Side-chain edits to a minibinder against a Filimonas zeae protein

The target is the carboxypeptidase-like regulatory domain-containing protein from Filimonas zeae, possibly a single domain of it: MLSGHVTTIYGAPLAGVQVNVVGYNLQTYTDGQGFYLFTNVPAAATKLFFNFIGYYPYEYLLNPFSHIYNLEMEWYTDEEWIFGSKKNNLVN

The starting design is an 85-residue helical minibinder: MPKERFKKLSPKGQKLMIELEKNFLKSLQLIVYLEKTDKEKYEEYKEKYKERLKAFKEFLARGNISDKEFIEFVSKLIEALKEMQ

This is the structural model for those sequences.
Amino acid sequence: MLSGHVTTIYGAPLAGVQVNVVGYNLQTYTDGQGFYLFTNVPAAATKLFFNFIGYYPYEYLLNPFSHIYNLEMEWYTDEEWIFGSKKNNLVN
Amino acid sequence: MPKERFKKLSPKGQKLMIELEKNFLKSLQLIVYLEKTDKEKYEEYKEKYKERLKAFKEFLARGNISDKEFIEFVSKLIEALKEMQ
Repeated sequence: MLSGHVTTIYGAPLAGVQVNVVGYNLQTYTDGQGFYLFTNVPAAATKLFFNFIGYYPYEYLLNPFSHIYNLEMEWYTDEEWIFGSKKNNLVN
Repeated sequence: MPKERFKKLSPKGQKLMIELEKNFLKSLQLIVYLEKTDKEKYEEYKEKYKERLKAFKEFLARGNISDKEFIEFVSKLIEALKEMQ
């Protein structure tokens, strides 16, 4: 089991954040409290990927000793990330 | 805004900063919808979004922003964002 809470850097919960197990067709979304849960994660999985419109995506390295991964996501204010040439560079 | 700067805001200032970010997100979601449904409004609202974001960034770049100044500026900016929603 892997779980955690996703918030802004100010502590406000973020609902609807997509969380992906990289390399597997396995994703979930945070709820209204920013909580996400994977009931089963492949033992070979090494990374989670967090994606939400308006926020920098984040790749989190898994380790065998933790089943809780909390993230504070940073809202991006650079126009190049929102509308410009860098918009597609953040797509995994 | 950096987390350390956020922590120095009054409780009301912090609440408004969180509300401001939420309203920028709502406006961005509408603009993404308009890109698919009304290209003319998409371009108009995209430019308004850019103007409001630029104004916020320029405001934060000032020194010596009082709590009163922050509350007044951010409140007006929230209202401007709501007008495009």

The site consists mostly of target loops, which present the aromatic residues Y10, F52, Y55 and W75 along with I53 and T77. A helical stretch of the target adds E79, I82 and F83, and a strand supplies E72. The binder's N-terminus and first helix meet target Y10 and E72, its second helix runs from Y10 across W75 to F83, and its third lies against the region from W75 to F83.

All structures and binding outcomes here are computed, and none has been checked by experiment. Each trial edits the incumbent, the best design so far, and is compared with it. Edited positions always belong to the binder.

Trial 1 is F6R+I31Y. F6 rests on target Y10, and I31 on target F83. Computed binding goes down sharply, and the model finds no reliable arrangement of the complex. A charged arginine may be a poor partner for the Y10 ring, or tyrosine may be too large beside F83, but the paired edits cannot be separated.

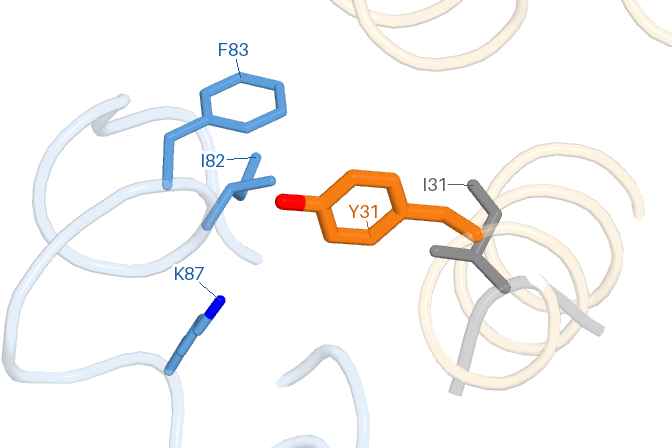
I31Y near target I82, F83 and K87, with the old side chain in gray, the new one in orange and target residues in blue. Each close-up shows one of several predicted models, with close polar atoms joined by dashes; the text counts only contacts that most of the models share.

Trial 2, E21F+Y42V, replaces a glutamate that hydrogen-bonds to target Y55 and lies against Y55 and W75, together with a tyrosine that only grazes target F83. The modelled interaction gets much weaker, leaving no trustworthy pose. Phenylalanine cannot accept the hydrogen bond from the Y55 hydroxyl, which is a plausible cause.

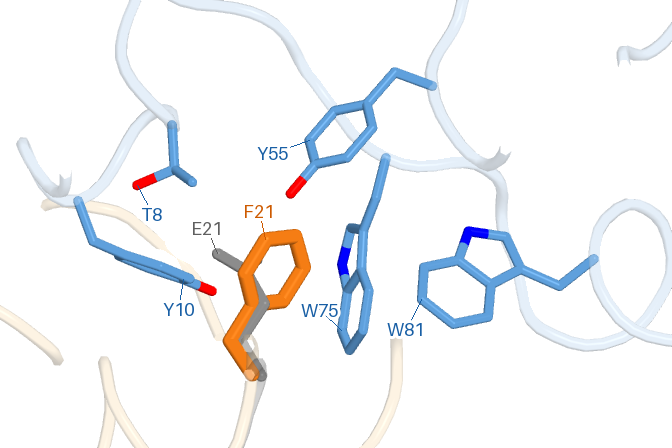
E21F with target T8, Y10, Y55, W75 and W81.

Trial 3 changes the same glutamate in E21L+Y49S, where Y49 covers target I82 and F83. The variant is far inferior by the score and cannot be placed with confidence. Leucine also lacks a hydrogen-bond acceptor, and serine is probably too small to cover the two hydrophobic target residues.

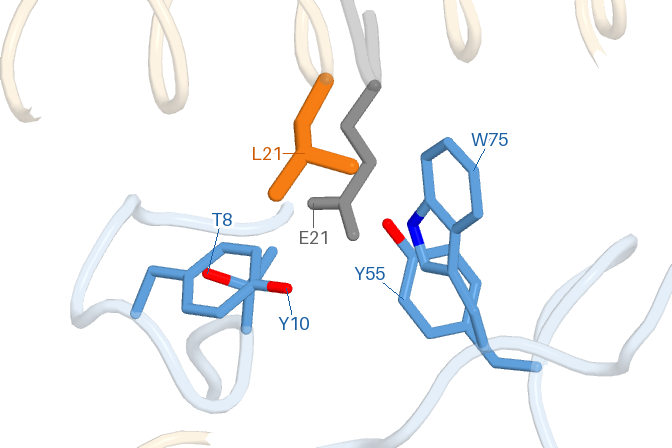
E21L with target T8, Y10, Y55 and W75.

In trial 4, F24P+L53Y, both original residues touch target W75, and L53 also reaches target T77. The pair is predicted to weaken binding severely, and the pose becomes uncertain. Proline lacks a backbone amide hydrogen and probably distorts the second helix, while tyrosine may crowd the space that leucine fills.

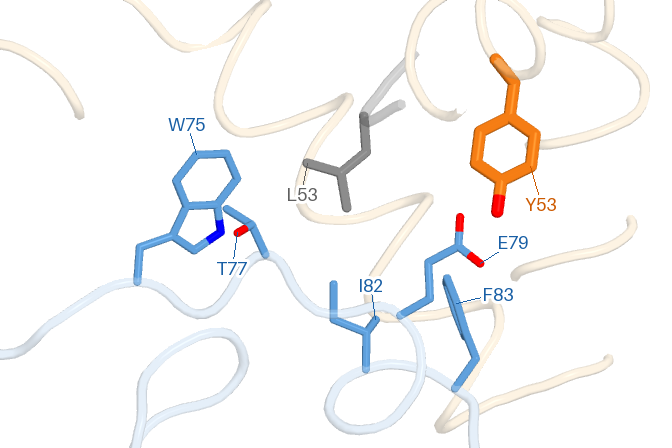
L53Y, laid onto the earlier design's pose, with target W75, T77, E79, I82 and F83.

Trial 5, E21R+L53E, reverses the charge of the residue bonded to target Y55 and puts a charge on the one facing target W75 and T77. Computed binding goes down steeply, with no dependable model of the complex. Arginine cannot stand in for glutamate as an acceptor, and a carboxylate at position 53 may be costly to bury near the acidic target E79.

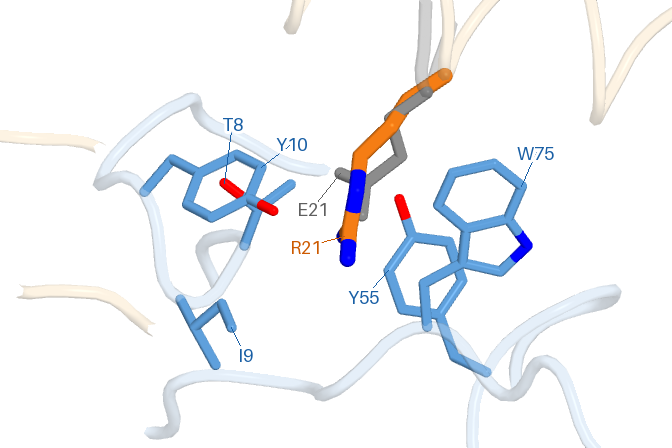
E21R with target T8, I9, Y10, Y55 and W75.

Trial 6 is K50M+D67N. K50 lies against target E79 and F83, whereas D67, in the fourth helix, has no lasting contact with the target. The modelled interaction gets stronger, and this variant becomes the incumbent. M50 keeps the same partners, and N67 stays out of the interface. Methionine offers a long, flexible chain without a charge to bury, which may suit the F83 ring, although its effect is not isolated from that of D67N.

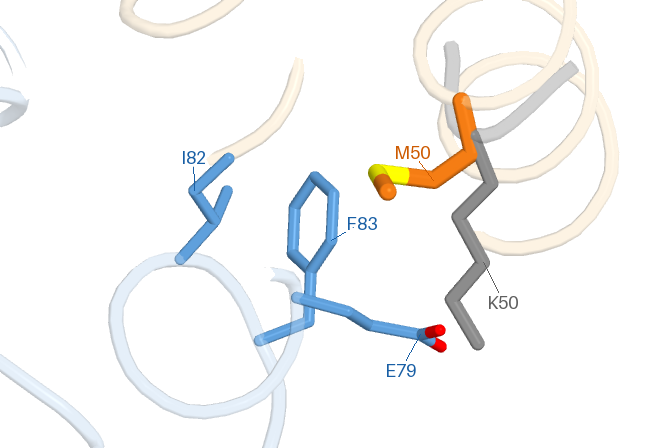
K50M with target E79, I82 and F83.

Trial 7, L28W+Y49L, alters two residues that share target I82 and F83, with L28 also touching target I53. By the score, the result is far inferior. W28 meets target Y76 and I82 but no longer I53 or F83, and L49 only brushes F83. Further away, binder I18 and E21 lose their packing on target Y10. The large indole may shift the second helix while the smaller leucine leaves the hydrophobic patch poorly covered.

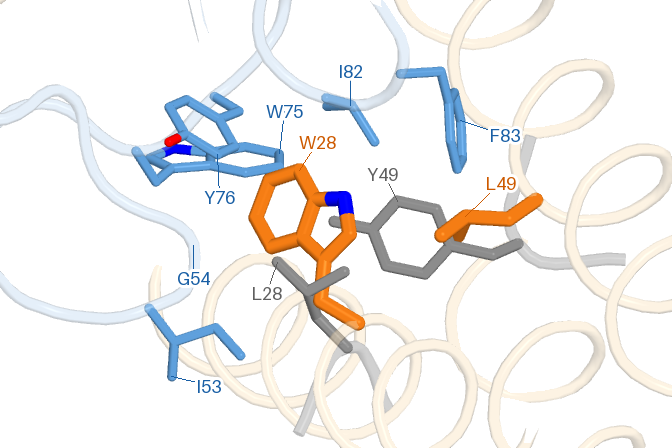
L28W and Y49L with target I53, G54, W75, Y76, I82 and F83.

Trial 8 is M1W+E21Y. The backbone of M1 hydrogen-bonds to target Y10, and E21 sits among target Y10, Y55 and W75, bonded to Y55. These edits are predicted to weaken binding greatly, and no credible pose emerges. A backbone bond need not depend on the side chain, so suspicion falls more on position 21, where the tyrosine hydroxyl probably cannot reproduce the carboxylate's geometry.

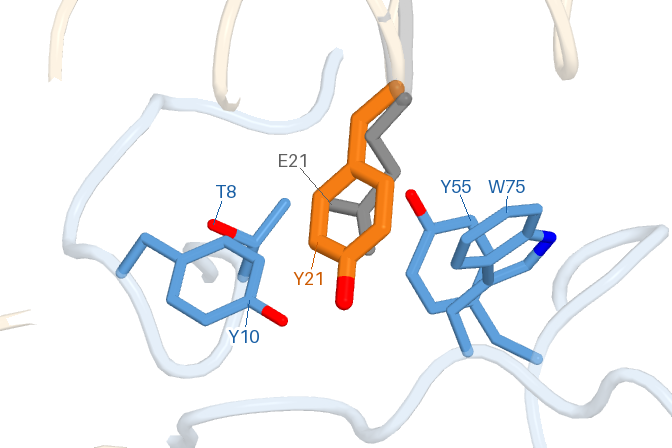
E21Y, laid onto the earlier design's pose, with target T8, Y10, Y55 and W75.

Trial 9, K3G+L53A, shortens a lysine that forms a salt bridge with target E72 and the leucine that contacts target W75 and T77. The modelled interaction gets far weaker, and the binder's position is unresolved. Glycine cannot form the salt bridge and alanine probably leaves a gap, so either edit could be responsible.

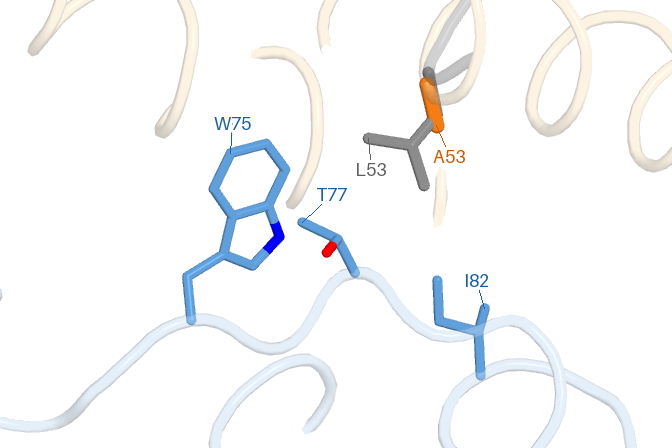
L53A, laid onto the earlier design's pose, with target W75, T77 and I82.

Trial 10 combines M50S+L53F. M50 lies on target E79 and F83, and L53 on target W75 and T77. Computed binding goes down, though less than in the earlier losses. S50 hydrogen-bonds to E79 but gives up F83, F53 keeps the leucine's partners, and binder L25 gains contact with W75. The new hydrogen bond apparently does not repay the lost hydrophobic cover, although the bulk of F53 may also contribute.

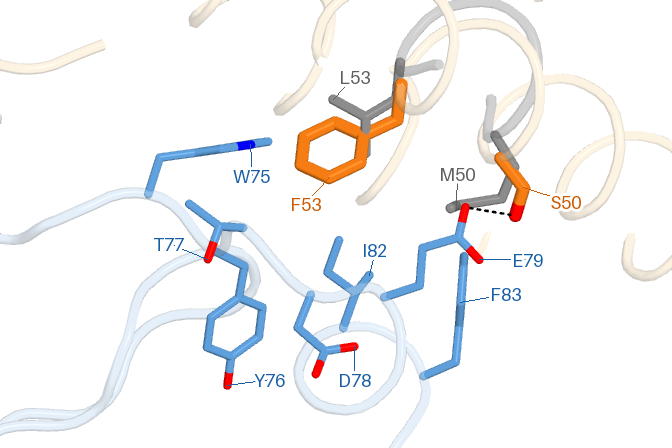
L53F and M50S with target W75, Y76, T77, D78, E79, I82 and F83.

Trial 11, K22A+S27N, edits two residues of the second helix that have no persistent target contact. The variant is superior by the score and takes over as the incumbent. Neither new residue engages the target, so the contacts do not explain the gain. Alanine's preference for helices is one possible factor.

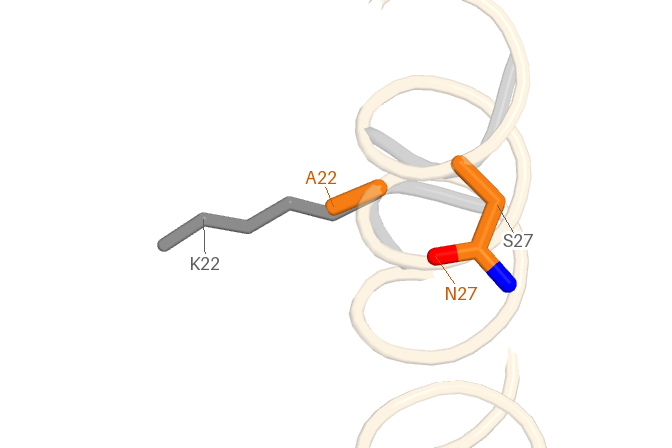
K22A and S27N, with no target residue close enough to be drawn.

Trial 12 is F6W+Y42N, with F6 on target Y10 and Y42 at the fringe of target F83. Computed binding is essentially unchanged, and the incumbent stays. W6 still rests on Y10, while N42 has no regular partner. Binder M17 and F56 gain contact with target W75, and binder K57 loses a salt bridge with target E79. Position 6 seems to accept another aromatic ring, and Y42 appears dispensable in this design.

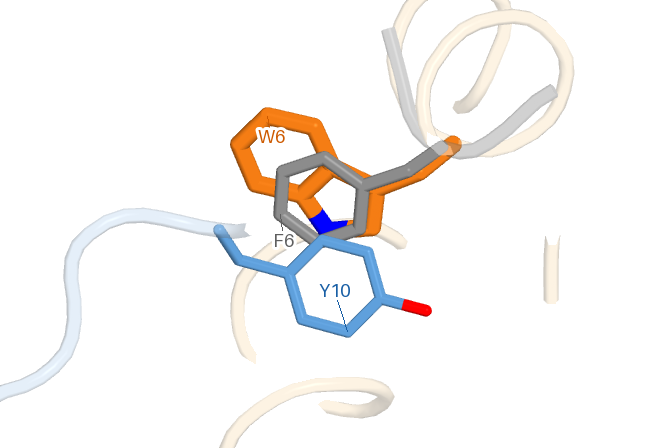
F6W with target Y10.

In trial 13, Y49I+K57E, the tyrosine covers target I82 and F83. The lysine lies along target T77, hydrogen-bonds to its backbone and pairs with target E79. The edits are predicted to weaken binding drastically, and the complex has no reliable pose. Glutamate cannot donate the lysine's hydrogen bond and would be expected to repel E79. Isoleucine, like serine and leucine before it, may fall short of the tyrosine's reach.

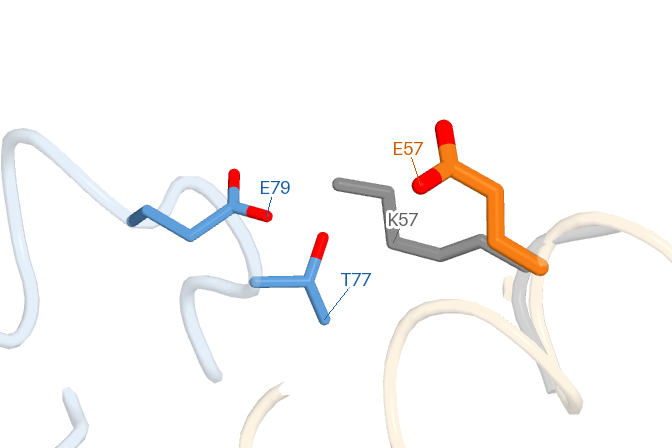
K57E, laid onto the earlier design's pose, with target T77 and E79.

Trial 14 is F24H+L28I. F24 lies against target W75, and L28 against target I53 and F83. Computed binding goes up, and the variant becomes the incumbent. H24 keeps W75, adds target T77 and hydrogen-bonds to the backbone of target Y76. I28 keeps I53 and trades F83 for target G54 and I82. Elsewhere, binder M17 and L20 gain W75 and binder E21 gains a hydrogen bond to target T8, while binder I18, Y49 and L53 lose target Y10, I82 and W75, respectively. Histidine probably helps by keeping a flat ring while satisfying a polar backbone group, and compact isoleucine may fit where tryptophan did not. Neither edit is tested alone.

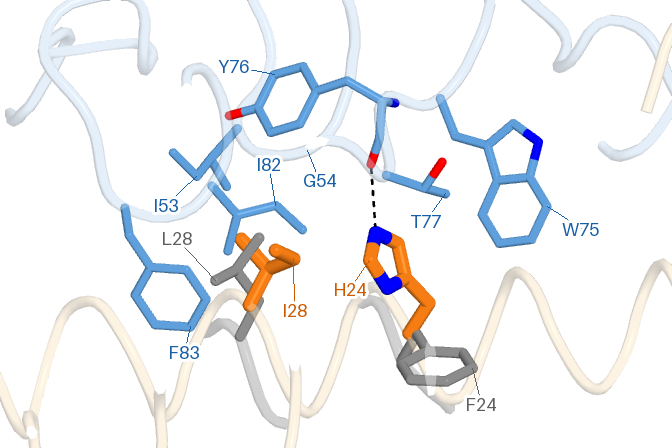
L28I and F24H with target I53, G54, W75, Y76, T77, I82 and F83.

Trial 15, E40K+K54R, changes two charged residues of the third helix, neither in steady contact with the target. The variant is about level by the score and is not kept. Both replacements also stay clear of the target, which probably explains why even a charge reversal is tolerated.

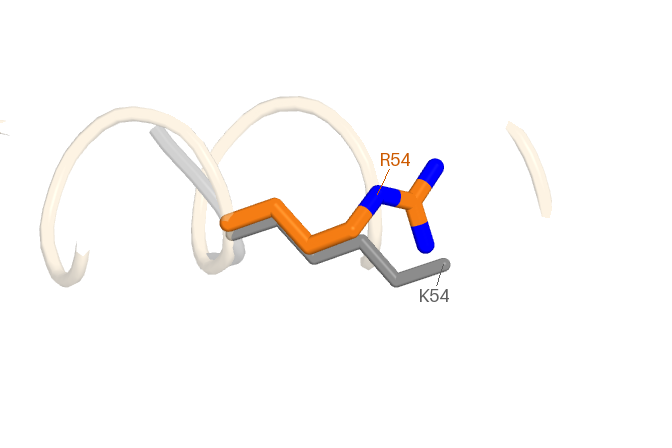
K54R, with no target residue near enough to be drawn.

Trial 16 is K12E+E83A, at positions in the binder's second and fourth helices that lie outside the interface. The modelled interaction stays much the same, so the incumbent stands. The new residues make no lasting target contacts. Binder K57 loses a hydrogen bond to target T77, at no evident cost.

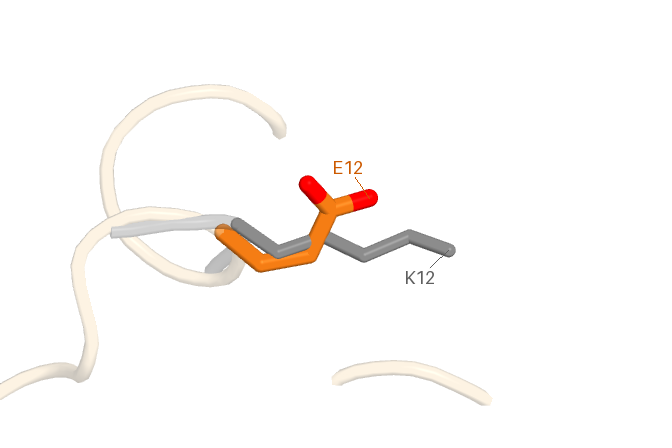
K12E, with no target residue within drawing range.

Trial 17 is H24F+L25Y. H24 touches target W75 and T77 and bonds to the backbone of target Y76, and L25 rests on target F52. Computed binding goes down heavily, and no convincing pose remains. Restoring phenylalanine removes the hydrogen bond, but earlier incumbents dock with F24. This points to tyrosine crowding the space beside F52, or to the combination with I28, as the likelier cause.

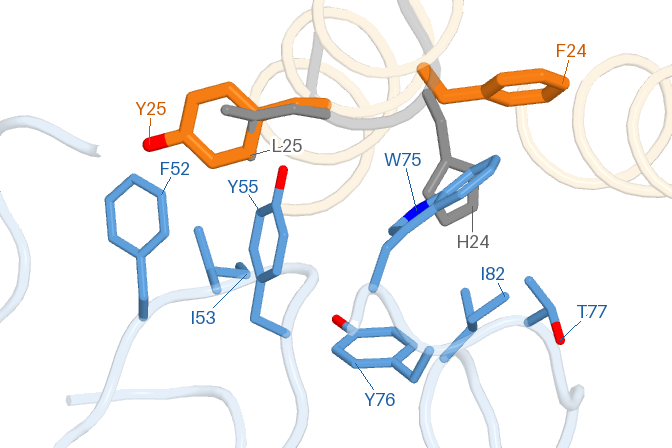
H24F and L25Y with target F52, I53, Y55, W75, Y76, T77 and I82.

Trial 18, P2S+I71V, edits the N-terminal loop and the fourth helix at residues with no regular target partner. Computed binding hardly moves, and the edits are set aside. S2 skims target Y10, V71 stays away from the target, and binder Y42 loses a hydrogen bond to the backbone of target F83. These peripheral changes seem to matter little.

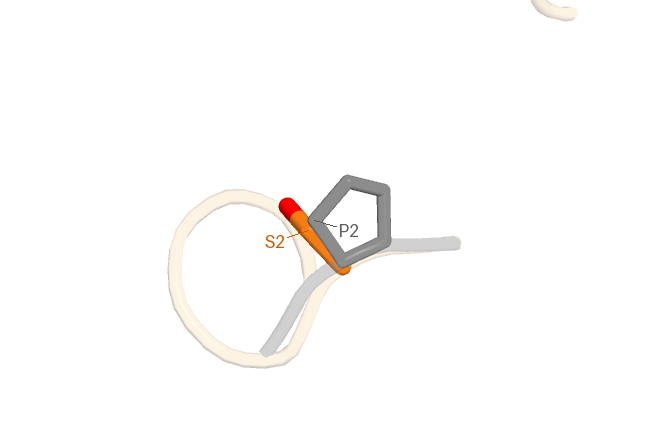
P2S, with no target residue close enough to be drawn.

Trial 19, Q14K+Q29K, replaces two glutamines of the second helix that do not consistently touch the target. The variant is comparable by the score, and the incumbent is retained. K14 stays free, K29 leans on target I53, and binder K57 again loses a hydrogen bond to target T77. An added contact at the rim brings no net predicted gain.

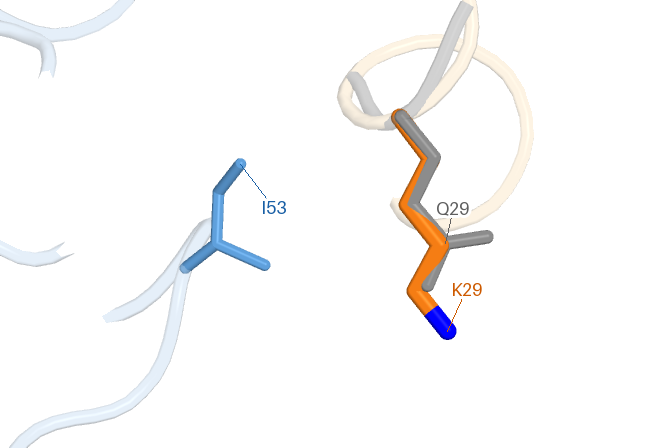
Q29K with target I53.

The best design overall comes from trial 14 and carries K22A+F24H+S27N+L28I+K50M+D67N. It is far superior to the starting design by the score, and its interface is predicted with confidence. Its sequence is: MPKERFKKLSPKGQKLMIELEANHLKNIQLIVYLEKTDKEKYEEYKEKYMERLKAFKEFLARGNISNKEFIEFVSKLIEALKEMQ

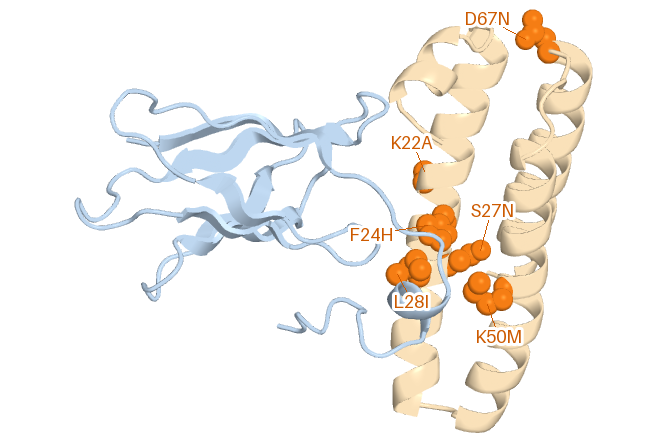
The whole final complex, with the target in pale blue, the binder in pale orange and the side chains that differ from the start as orange spheres.

The predictions favor a binder that covers this target's exposed hydrophobic residues and places a few polar groups precisely among them, although the paired edits make each single-position preference an inference. Binder position 21 favors glutamate, which hydrogen-bonds to target T8 and Y55 beside Y10 and W75. Position 24 favors histidine, with its ring on target W75 and a bond to the Y76 backbone. Medium-sized aliphatic residues suit binder positions 25, 28 and 53, which face target F52, I53 and T77, respectively. Target F83 is best covered by binder I31, Y49 and M50, and target Y10 by phenylalanine or tryptophan at position 6. The predictions also favor keeping binder K3 opposite target E72 and binder K57 at target T77.

The edits to avoid are those that accompany predicted losses: hydrophobic, aromatic or positive replacements for E21, proline at 24, bulky rings at 25, 28, 31 or 53, smaller residues at 49, 50 or 53, glycine at 3, arginine at 6, and acidic residues at 53 or 57. Positions away from the interface mostly tolerate the changes tried.